# Tuning a Nanobody Against the ATP Synthase Epsilon Chain

The target is the epsilon chain of ATP synthase, a small subunit of the enzyme's central stalk. The site is mostly beta strand, with exposed hydrophobic side chains, a few serines and several charged residues.

Target sequence: MPTMRVAVVSPEEKVWEGEANFVLATTTDGDLGVWPRHVPLLGVLKDGADVKVETPGGDLLYTVGGGFISVTHDGVSILAESAALKA

Starting nanobody, 121 residues: QVQLQESGGGLVQPGGSLRLSCAASGFTFSTYDMSWVRQAPGEGREWVSFIMYDGSLTYYADSVKGRFTIARDNVKNTLYLLMDSLKSDDTAVYYCAKLEWDPEGSLDIYWGQGTQVTVSS

The predicted pose of the binder on its target:
């Protein structure tokens, strides 16, 4: 199963980083699904948005206090104001 | 070694304008994505704007969209934030940030020391 590098960060700390096979983010333009080797994009994350990170070891569900998701060929960055793990 | 030096902050009246600069050295500036982050007194840091390494995509927090413009000059190795229609709640220390995926797959963020922006009548 192919994976991509993912980081969930706030300006104060690195909340989580690792390998994921899928990221689902609730953006202001709708839900955005990201697979490995996705084309570059930027998305806006609303206050209270969910970001689900699917990893080979299990799924992580974060609630973010706003920010962006940056998708590049090097990795996927969730640049959040705050992030709290729900599950 | 990565060096980020912000400048251009100051005291300005509401409705005023400022241009922040971030002089970058110690790395190949044109190959890294960059961001502006701010921290208001007594508050956490806030992502303000983001720009791709080649300038092809830019992003703004809702609170600044339409008023701020991020730009980069890859010849002069300088990141800019053009701030118009400034409000009192834009008062903060503004930081330049470099985002780098290291070979180990970790996202590293390098910060400048910040420049103070104060919007006050």
């Amino acid at each position: 199963m192919p994976t991509m590098r993912v980081a969930v960060v706030s300006p104060e700390e690195k909340v989580w980083e690792g390998e994921a096979n899928f990221v689902l983010a609730t953006t202001t333009d709708g839900d955005l699904g990201v697979w490995p080797r996705h084309v570059p994009l930027l998305g806006v994350l609303k206050d209270g948005a969910d970001v689900k990170v699917e990893t080979p070891g299990g799924d992580l569900l974060y609630t973010v206090g706003g920010g962006f998701i940056s998708v590049t060929h090097d990795g996927v960055s969730i640049l959040a104001e705050s992030a709290a793990l729900k599950a | 070694q990565v060096q980020l030096q912000e400048s251009g902050g100051g005291l300005v009246q509401p409705g005023g304008s400022l241009r922040l600069s971030c002089a970058a050295s110690g790395f190949t500036f044109s190959t890294y994505d960059m961001s502006w982050v701010r921290q208001a007194p007594g508050e956490g840091r806030e992502w303000v704007s983001f720009i791709m390494y080649d300038g092809s995509l830019t992003y703004y927090a809702d609170s600044v969209k339409g008023r701020f413009t991020i730009a980069r000059d890859n010849v002069k190795n300088t990141l800019y934030l053009l701030m118009d229609s400034l409000k009192s709640d834009d008062t903060a220390v503004y930081y330049c940030a470099k985002l780098e995926w290291d070979p180990e797959g970790s996202l590293d963020i390098y910060w400048g020391q910040g420049t103070q922006v104060t919007v006050s009548s």

All structures and binding effects here are computed, not measured at the bench. Residues are numbered sequentially along each chain, without an antibody scheme.

In the starting model, the binder's framework residue Trp47 lies against target Pro11, Phe68 and Leu79 through Glu81. Its CDR2 loop covers the area around target Leu42, while CDR3 reaches target Arg5, Ala7 and Lys14. Each mutant is built from, and compared with, the best design so far, called the working design.

## 1. W101V

Problem: Trp101, in the binder's CDR3, spans target Arg5 through Ala7 and Asp74 through Val76. Does W101V make the binder less sticky?

Solution: Yes, it is predicted to be far less sticky, and the swap is dropped. No reliable bound structure emerges. Valine is probably too small to bridge both stretches.

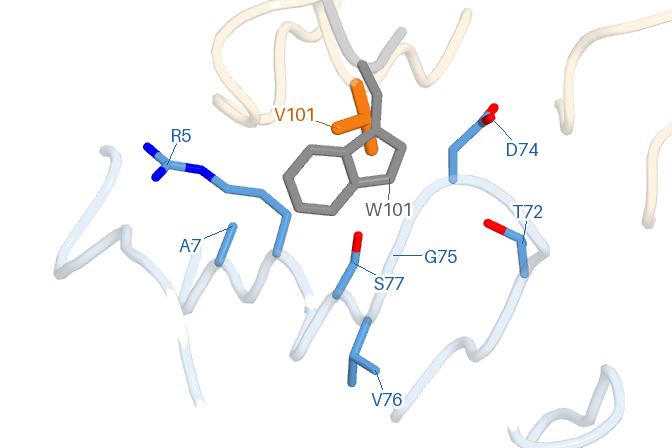
W101V near target Arg5, Ala7 and Asp74, with the old side chain gray, the new one orange and target residues blue. The close-ups each come from a single predicted structure, whose polar contacts are dashed; the text follows the consensus of the predictions, so the two can differ.

## 2. L107H

Problem: Also in CDR3, Leu107 touches target Ala7 and Val9 and makes backbone hydrogen bonds with target Lys14 and Glu17. Briefly, what does L107H do to binding?

Solution: It impairs predicted binding, so leucine stays. Histidine adds a hydrogen bond to target Ser77 but leaves Val9, and some contacts elsewhere disappear. The polar bond may not repay the lost packing.

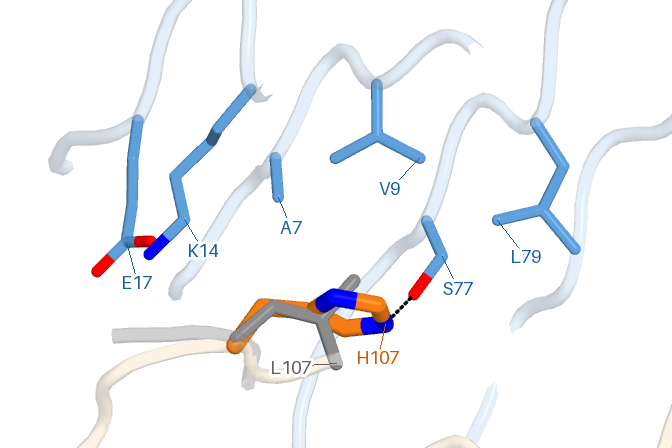
L107H beside target Ala7, Val9 and Ser77.

## 3. L107I

Problem: Would L107I, reshaping the side chain over target Ala7 and Val9, tighten or loosen the grip?

Solution: Loosen it, the model says, and the swap is discarded. Isoleucine keeps the backbone bonds but misses target Val9. The two residues are similarly greasy, so shape is the likely cause.

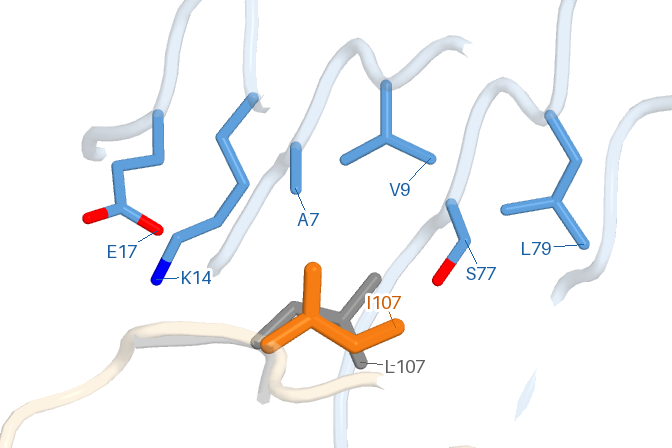
L107I beside target Ala7 and Val9.

## 4. W101L

Problem: Binder Trp101 lays a broad ring between the target's Arg5 and Asp74 stretches. What happens to affinity with W101L?

Solution: Predicted affinity falls sharply, and tryptophan stays. The mutant cannot be placed on the target with confidence, suggesting that hydrophobicity alone cannot replace the flat ring.

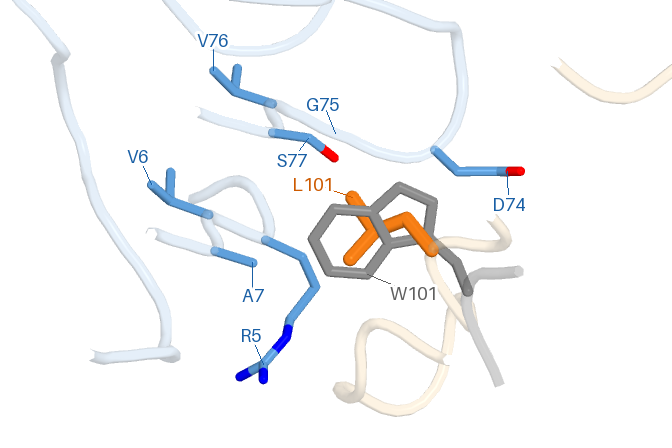
W101L near target Arg5, Val6 and Val76.

## 5. Y59I+L99F+W101Q+L107H

Problem: In CDR2, Tyr59 touches target Leu42, Val44 and Phe68. In CDR3, Leu99 meets target Leu79, while Trp101 and Leu107 share target Ala7. What happens to binding with Y59I+L99F+W101Q+L107H?

Solution: Binding is expected to deteriorate greatly, and nothing is kept. There is no dependable complex to inspect. Losing Trp101 is a plausible cause, but the swaps cannot be separated.

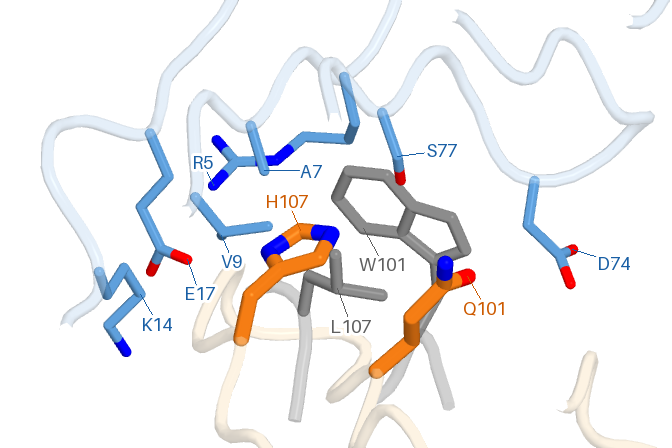
W101Q+L107H near target Arg5, Ala7 and Val9.

## 6. F50Y+Y59V+W101H+L107T

Problem: Phe50, in CDR2, touches target Leu42, Phe68, Ser70 and Leu79. Binder Tyr59 reaches target Val44, and binder Trp101 and Leu107 flank target Ala7. Does F50Y+Y59V+W101H+L107T make the binder less sticky?

Solution: No, it is predicted to be about equally sticky, and the working design stands. Packing shrinks at binder positions 59, 101 and 107, but Tyr50 hydrogen bonds to target Ser70 and His101 to target Ser77. These bonds may compensate, so Trp101 seems replaceable in some company.

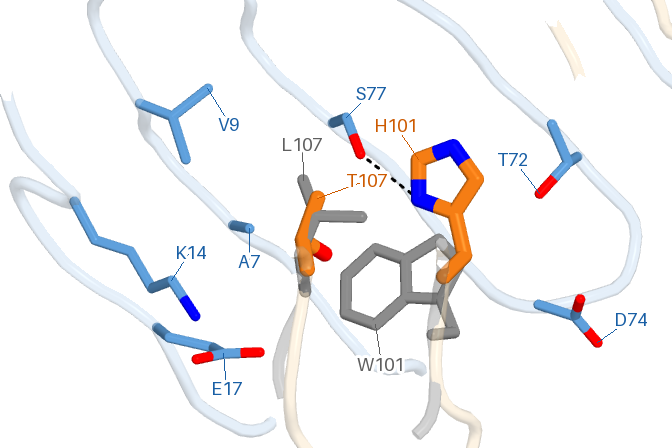
W101H+L107T near target Ala7, Val9 and Ser77.

## 7. L99I

Problem: Binder Leu99 rests against target Leu79. In short, how does L99I affect binding?

Solution: No real effect is predicted, and leucine stays. Isoleucine only grazes target Leu79 and a few other contacts slip, losses this design apparently tolerates.

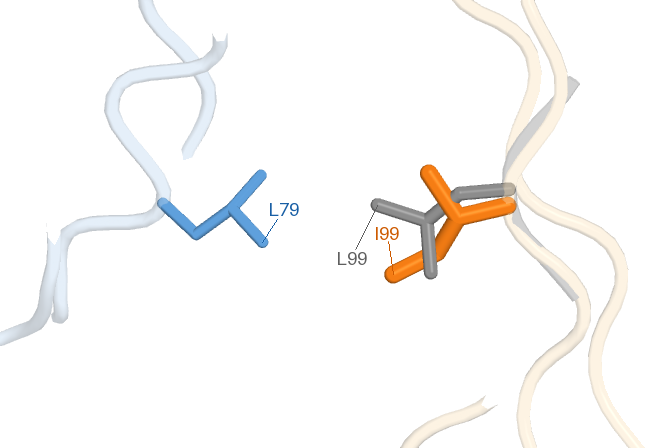
L99I beside target Leu79.

## 8. D102N

Problem: Asp102, in CDR3, makes a backbone hydrogen bond with target Arg5. Would D102N tighten or loosen the grip?

Solution: Likely neither, by the prediction, so the swap is left out. Asparagine keeps the backbone bond, suggesting that the negative charge contributes little.

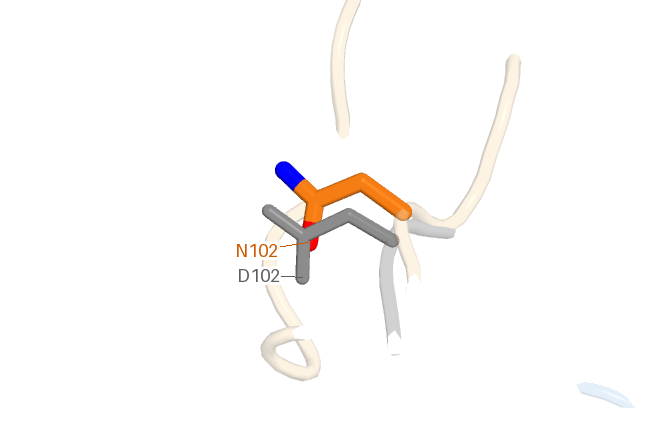
D102N, with no target residue close enough to draw.

## 9. Y59H

Problem: Binder Tyr59 covers target Leu42, Val44 and Phe68. What happens to affinity when Y59H is introduced?

Solution: Computed affinity falls, and the swap is rejected. Histidine keeps those neighbors and hydrogen bonds to the backbone of target Leu42, but binder Arg45 and Trp47 lose backbone bonds. A small polar ring may suit this greasy patch poorly.

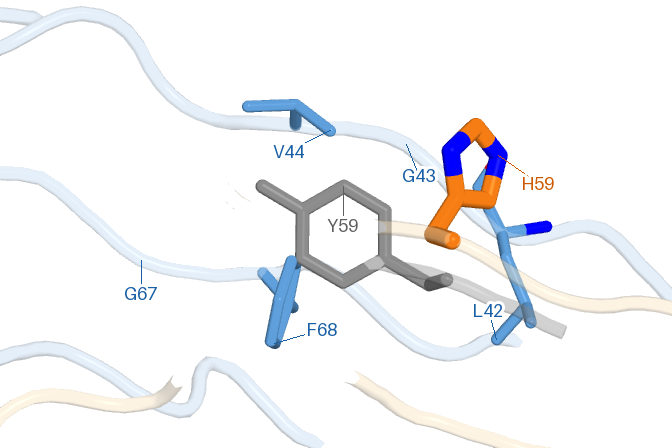
Y59H against target Leu42, Val44 and Phe68.

## 10. L99Y

Problem: Binder Leu99 touches only target Leu79. What happens to binding when the binder carries L99Y?

Solution: Predicted binding stays roughly level, and the working design is unchanged. Tyrosine also meets target Leu79, so the larger ring seems to fit without finding new partners.

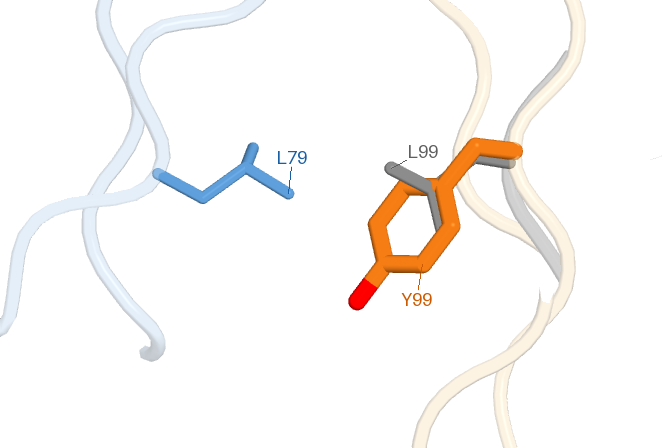
L99Y beside target Leu79.

## 11. W101S

Problem: W101S puts a small polar side chain where tryptophan touches target Ala7, Val76 and their neighbors. Does the binder become less sticky?

Solution: Yes, much less in the prediction, and the swap is dropped. No trustworthy binding arrangement appears. Like valine and leucine, serine probably cannot replace the ring's broad contact.

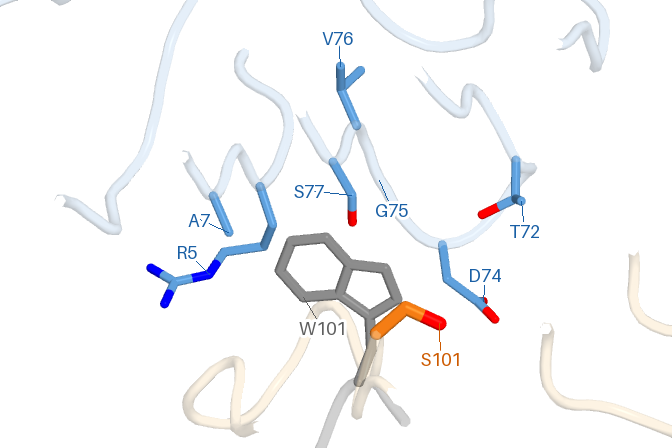
W101S near target Arg5, Ala7 and Val76.

## 12. L107Y

Problem: Binder Leu107 sits over target Ala7 and Val9. Briefly, what does L107Y do to binding?

Solution: It improves predicted binding, and this mutant becomes the working design. Tyrosine keeps leucine's contacts and extends to target Ser77 and Leu79. That coverage probably outweighs the lost packing at binder Leu99 and backbone bond at Asp102.

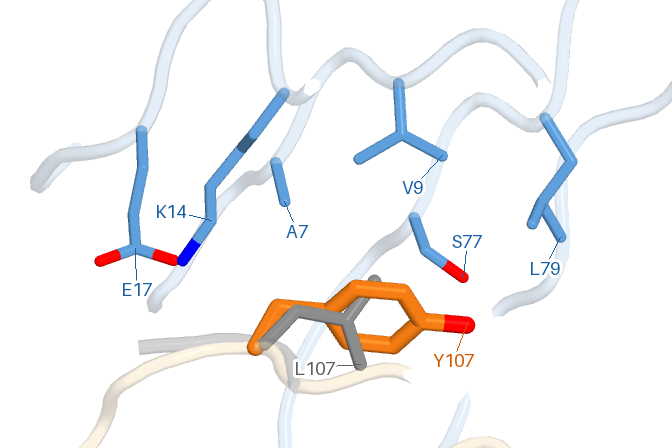
L107Y beside target Ala7, Val9, Ser77 and Leu79.

## 13. Y107F

Problem: Binder Tyr107 now spans target Ala7, Val9, Ser77 and Leu79. Would removing its hydroxyl with Y107F tighten or loosen the grip?

Solution: Neither is expected, and tyrosine stays. Phenylalanine makes the same contacts, which points to the ring as the useful part.

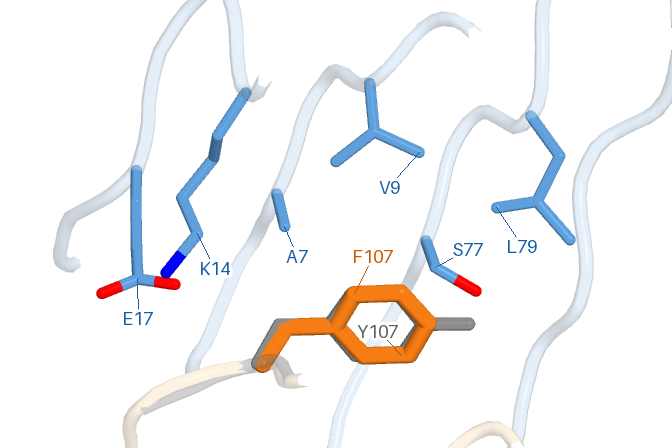
Y107F beside target Val9, Ser77 and Leu79.

## 14. T31D+L57M+S106D+Y107L

Problem: Thr31, in CDR1, has no steady target contact, and Leu57, in CDR2, touches target Leu41 and Leu42. Binder Ser106 hydrogen bonds to target Lys14 and Glu17, while binder Tyr107 reaches target Leu79. What happens to affinity with T31D+L57M+S106D+Y107L?

Solution: Predicted affinity falls, and the set is discarded. Binder Asp106 loses serine's bonds and brings a negative charge near target Glu17, while Leu107 gives up the ring's reach. Either could hurt. The other swaps leave their own contacts unchanged.

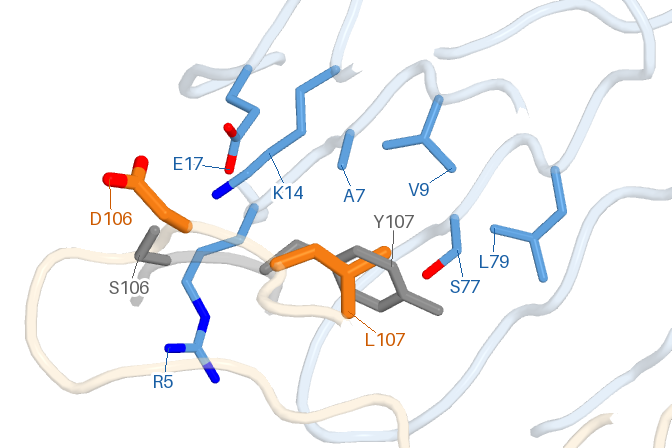
S106D+Y107L near target Lys14, Glu17 and Leu79.

## 15. F50W

Problem: In the working design, Phe50 leans on target Leu42 and Phe68. What happens to binding with F50W?

Solution: Modelled binding stays about level, so phenylalanine remains. Tryptophan touches the same residues while binder Leu57 and Tyr107 lose some packing. Extra bulk appears to buy nothing.

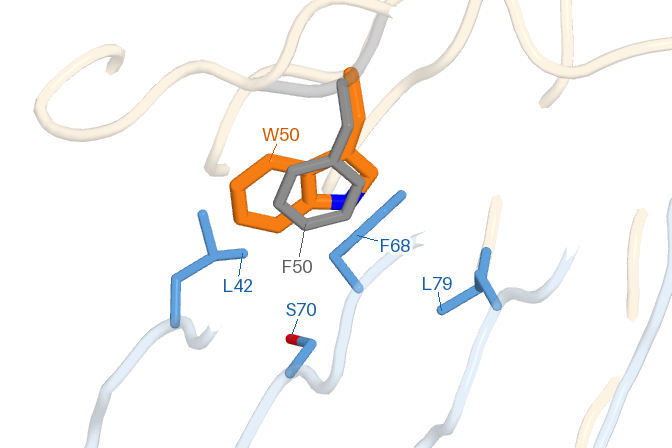
F50W near target Leu42 and Phe68.

## 16. Y59L

Problem: Binder Tyr59 currently contacts target Val44, Gly67 and Phe68. Does Y59L make the binder less sticky?

Solution: No, it is predicted to become stickier, and Y59L joins L107Y in the working design. Leucine settles against target Leu42, Gly43, Val44 and Phe68. A fully nonpolar side chain probably matches this patch better than tyrosine or histidine.

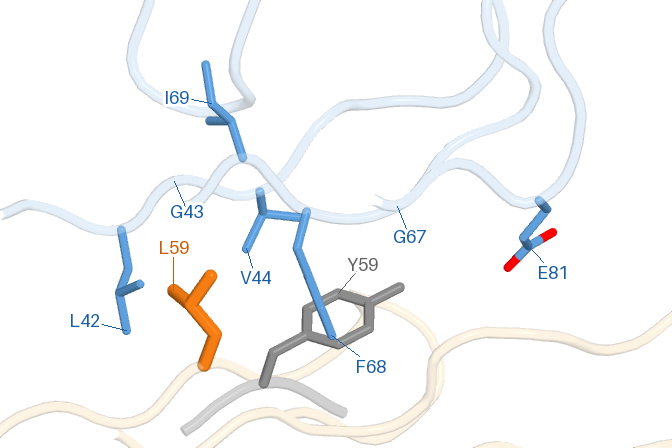
Y59L against target Leu42, Gly43, Val44 and Phe68.

## 17. L99I

Problem: Binder Leu99 now only brushes target Leu79. In short, what does L99I do to binding in this background?

Solution: It impairs computed binding, and leucine stays. Isoleucine has no steady target contact, binder Trp101 leaves target Val76, and binder Ser106 loses its bond to target Glu17. This previously neutral swap may now shift CDR3.

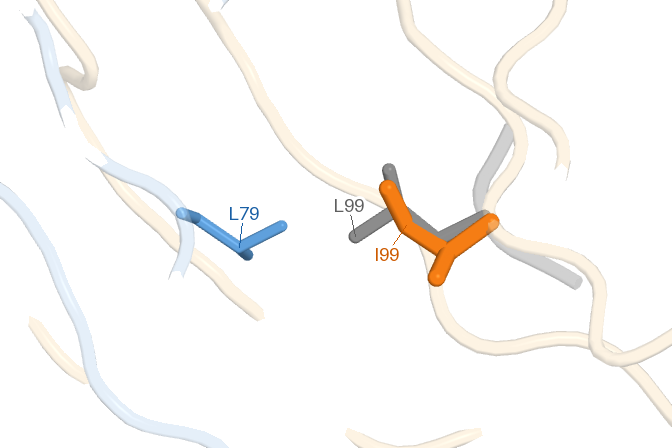
L99I near target Leu79.

## 18. M52F+L57M+P103S+Y107L

Problem: In CDR2, Met52 and Leu57 both touch target Leu42. In CDR3, Pro103 has no steady contact, and Tyr107 covers target Ala7, Val9 and Leu79 and hydrogen bonds to target Ser77. Would M52F+L57M+P103S+Y107L tighten or loosen the grip?

Solution: Tighten it, by the prediction, and all four swaps enter the working design. Binder Phe52 reaches target Pro40 and Thr72 as well as Leu42. Binder Met57 stays on target Leu42, and Ser103 finds no steady partner. Binder Leu107 covers less, but Leu99 regains target Leu79. The new ring is a plausible contributor, though no mutant isolates it.

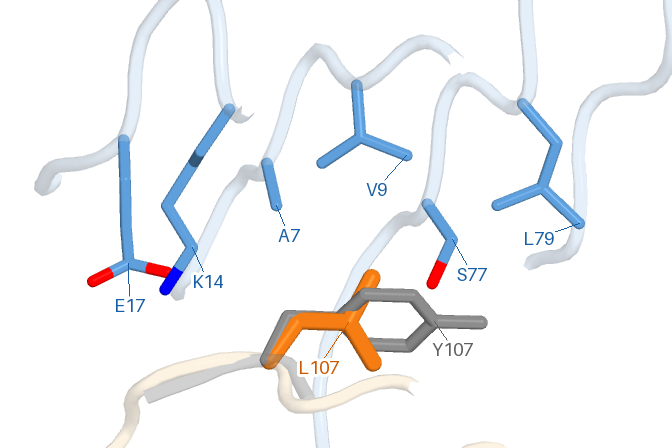
Y107L beside target Ala7, Val9, Ser77 and Leu79.

## 19. T31R+F52M+M57L+L59Y

Problem: Binder Phe52, Met57 and Leu59 surround target Leu42, while binder Thr31 lacks steady contact. What happens to affinity with T31R+F52M+M57L+L59Y?

Solution: Predicted affinity falls steeply, and the working design stands. Binder Met52 loses target Pro40 and Thr72, binder Tyr59 leaves target Leu42 and Gly43, and Arg31 finds no stable partner. Undoing the CDR2 packing probably explains the drop, though each swap's share is unknown.

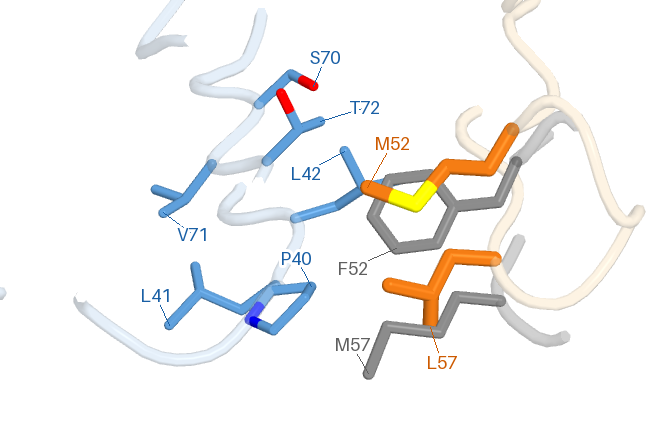
F52M+M57L near target Pro40, Leu42 and Thr72.

## The final design

The best design is mutant 18, which differs from the start by M52F+L57M+Y59L+P103S. Its predicted binding is far better than the starting nanobody's, and its interface is modelled with confidence.

Final sequence: QVQLQESGGGLVQPGGSLRLSCAASGFTFSTYDMSWVRQAPGEGREWVSFIFYDGSMTLYADSVKGRFTIARDNVKNTLYLLMDSLKSDDTAVYYCAKLEWDSEGSLDIYWGQGTQVTVSS

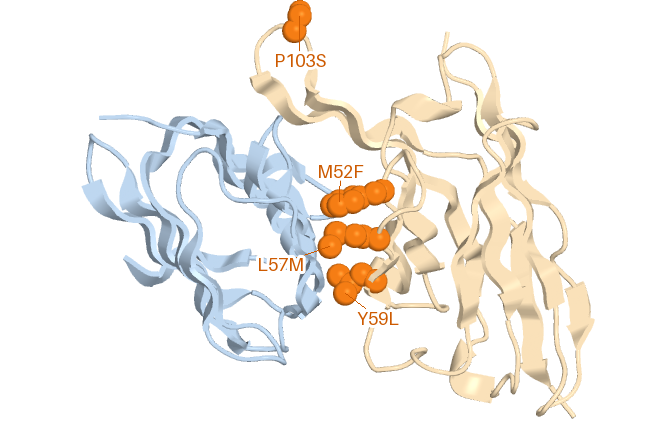
The final complex, with the target pale blue, the binder pale orange and side chains that differ from the start as orange spheres.

## What this target wants

The predictions favor nonpolar CDR2 side chains around target Leu42, Val44 and Phe68. Leucine at binder position 59 has direct support, while Phe52 and Met57 are supported only as part of a group. Phenylalanine is large enough at 50. Framework Trp47 makes broad contact but is never varied.

In CDR3, they favor tryptophan at 101, Ser106 bonding to target Lys14 and Glu17, and leucine at 99. Position 107 suits leucine or a six-membered aromatic ring over target Ala7 and Val9. Tyrosine beats leucine as a single swap, although the best design carries leucine.

They disfavor valine, leucine or serine at 101, histidine alone at 59 or 107, isoleucine at 107, and possibly a negative charge at 106. Context matters too: histidine at 101 is tolerated in one combination, and L99I is neutral in one background but costly in another, so a swap is worth rechecking whenever the design changes.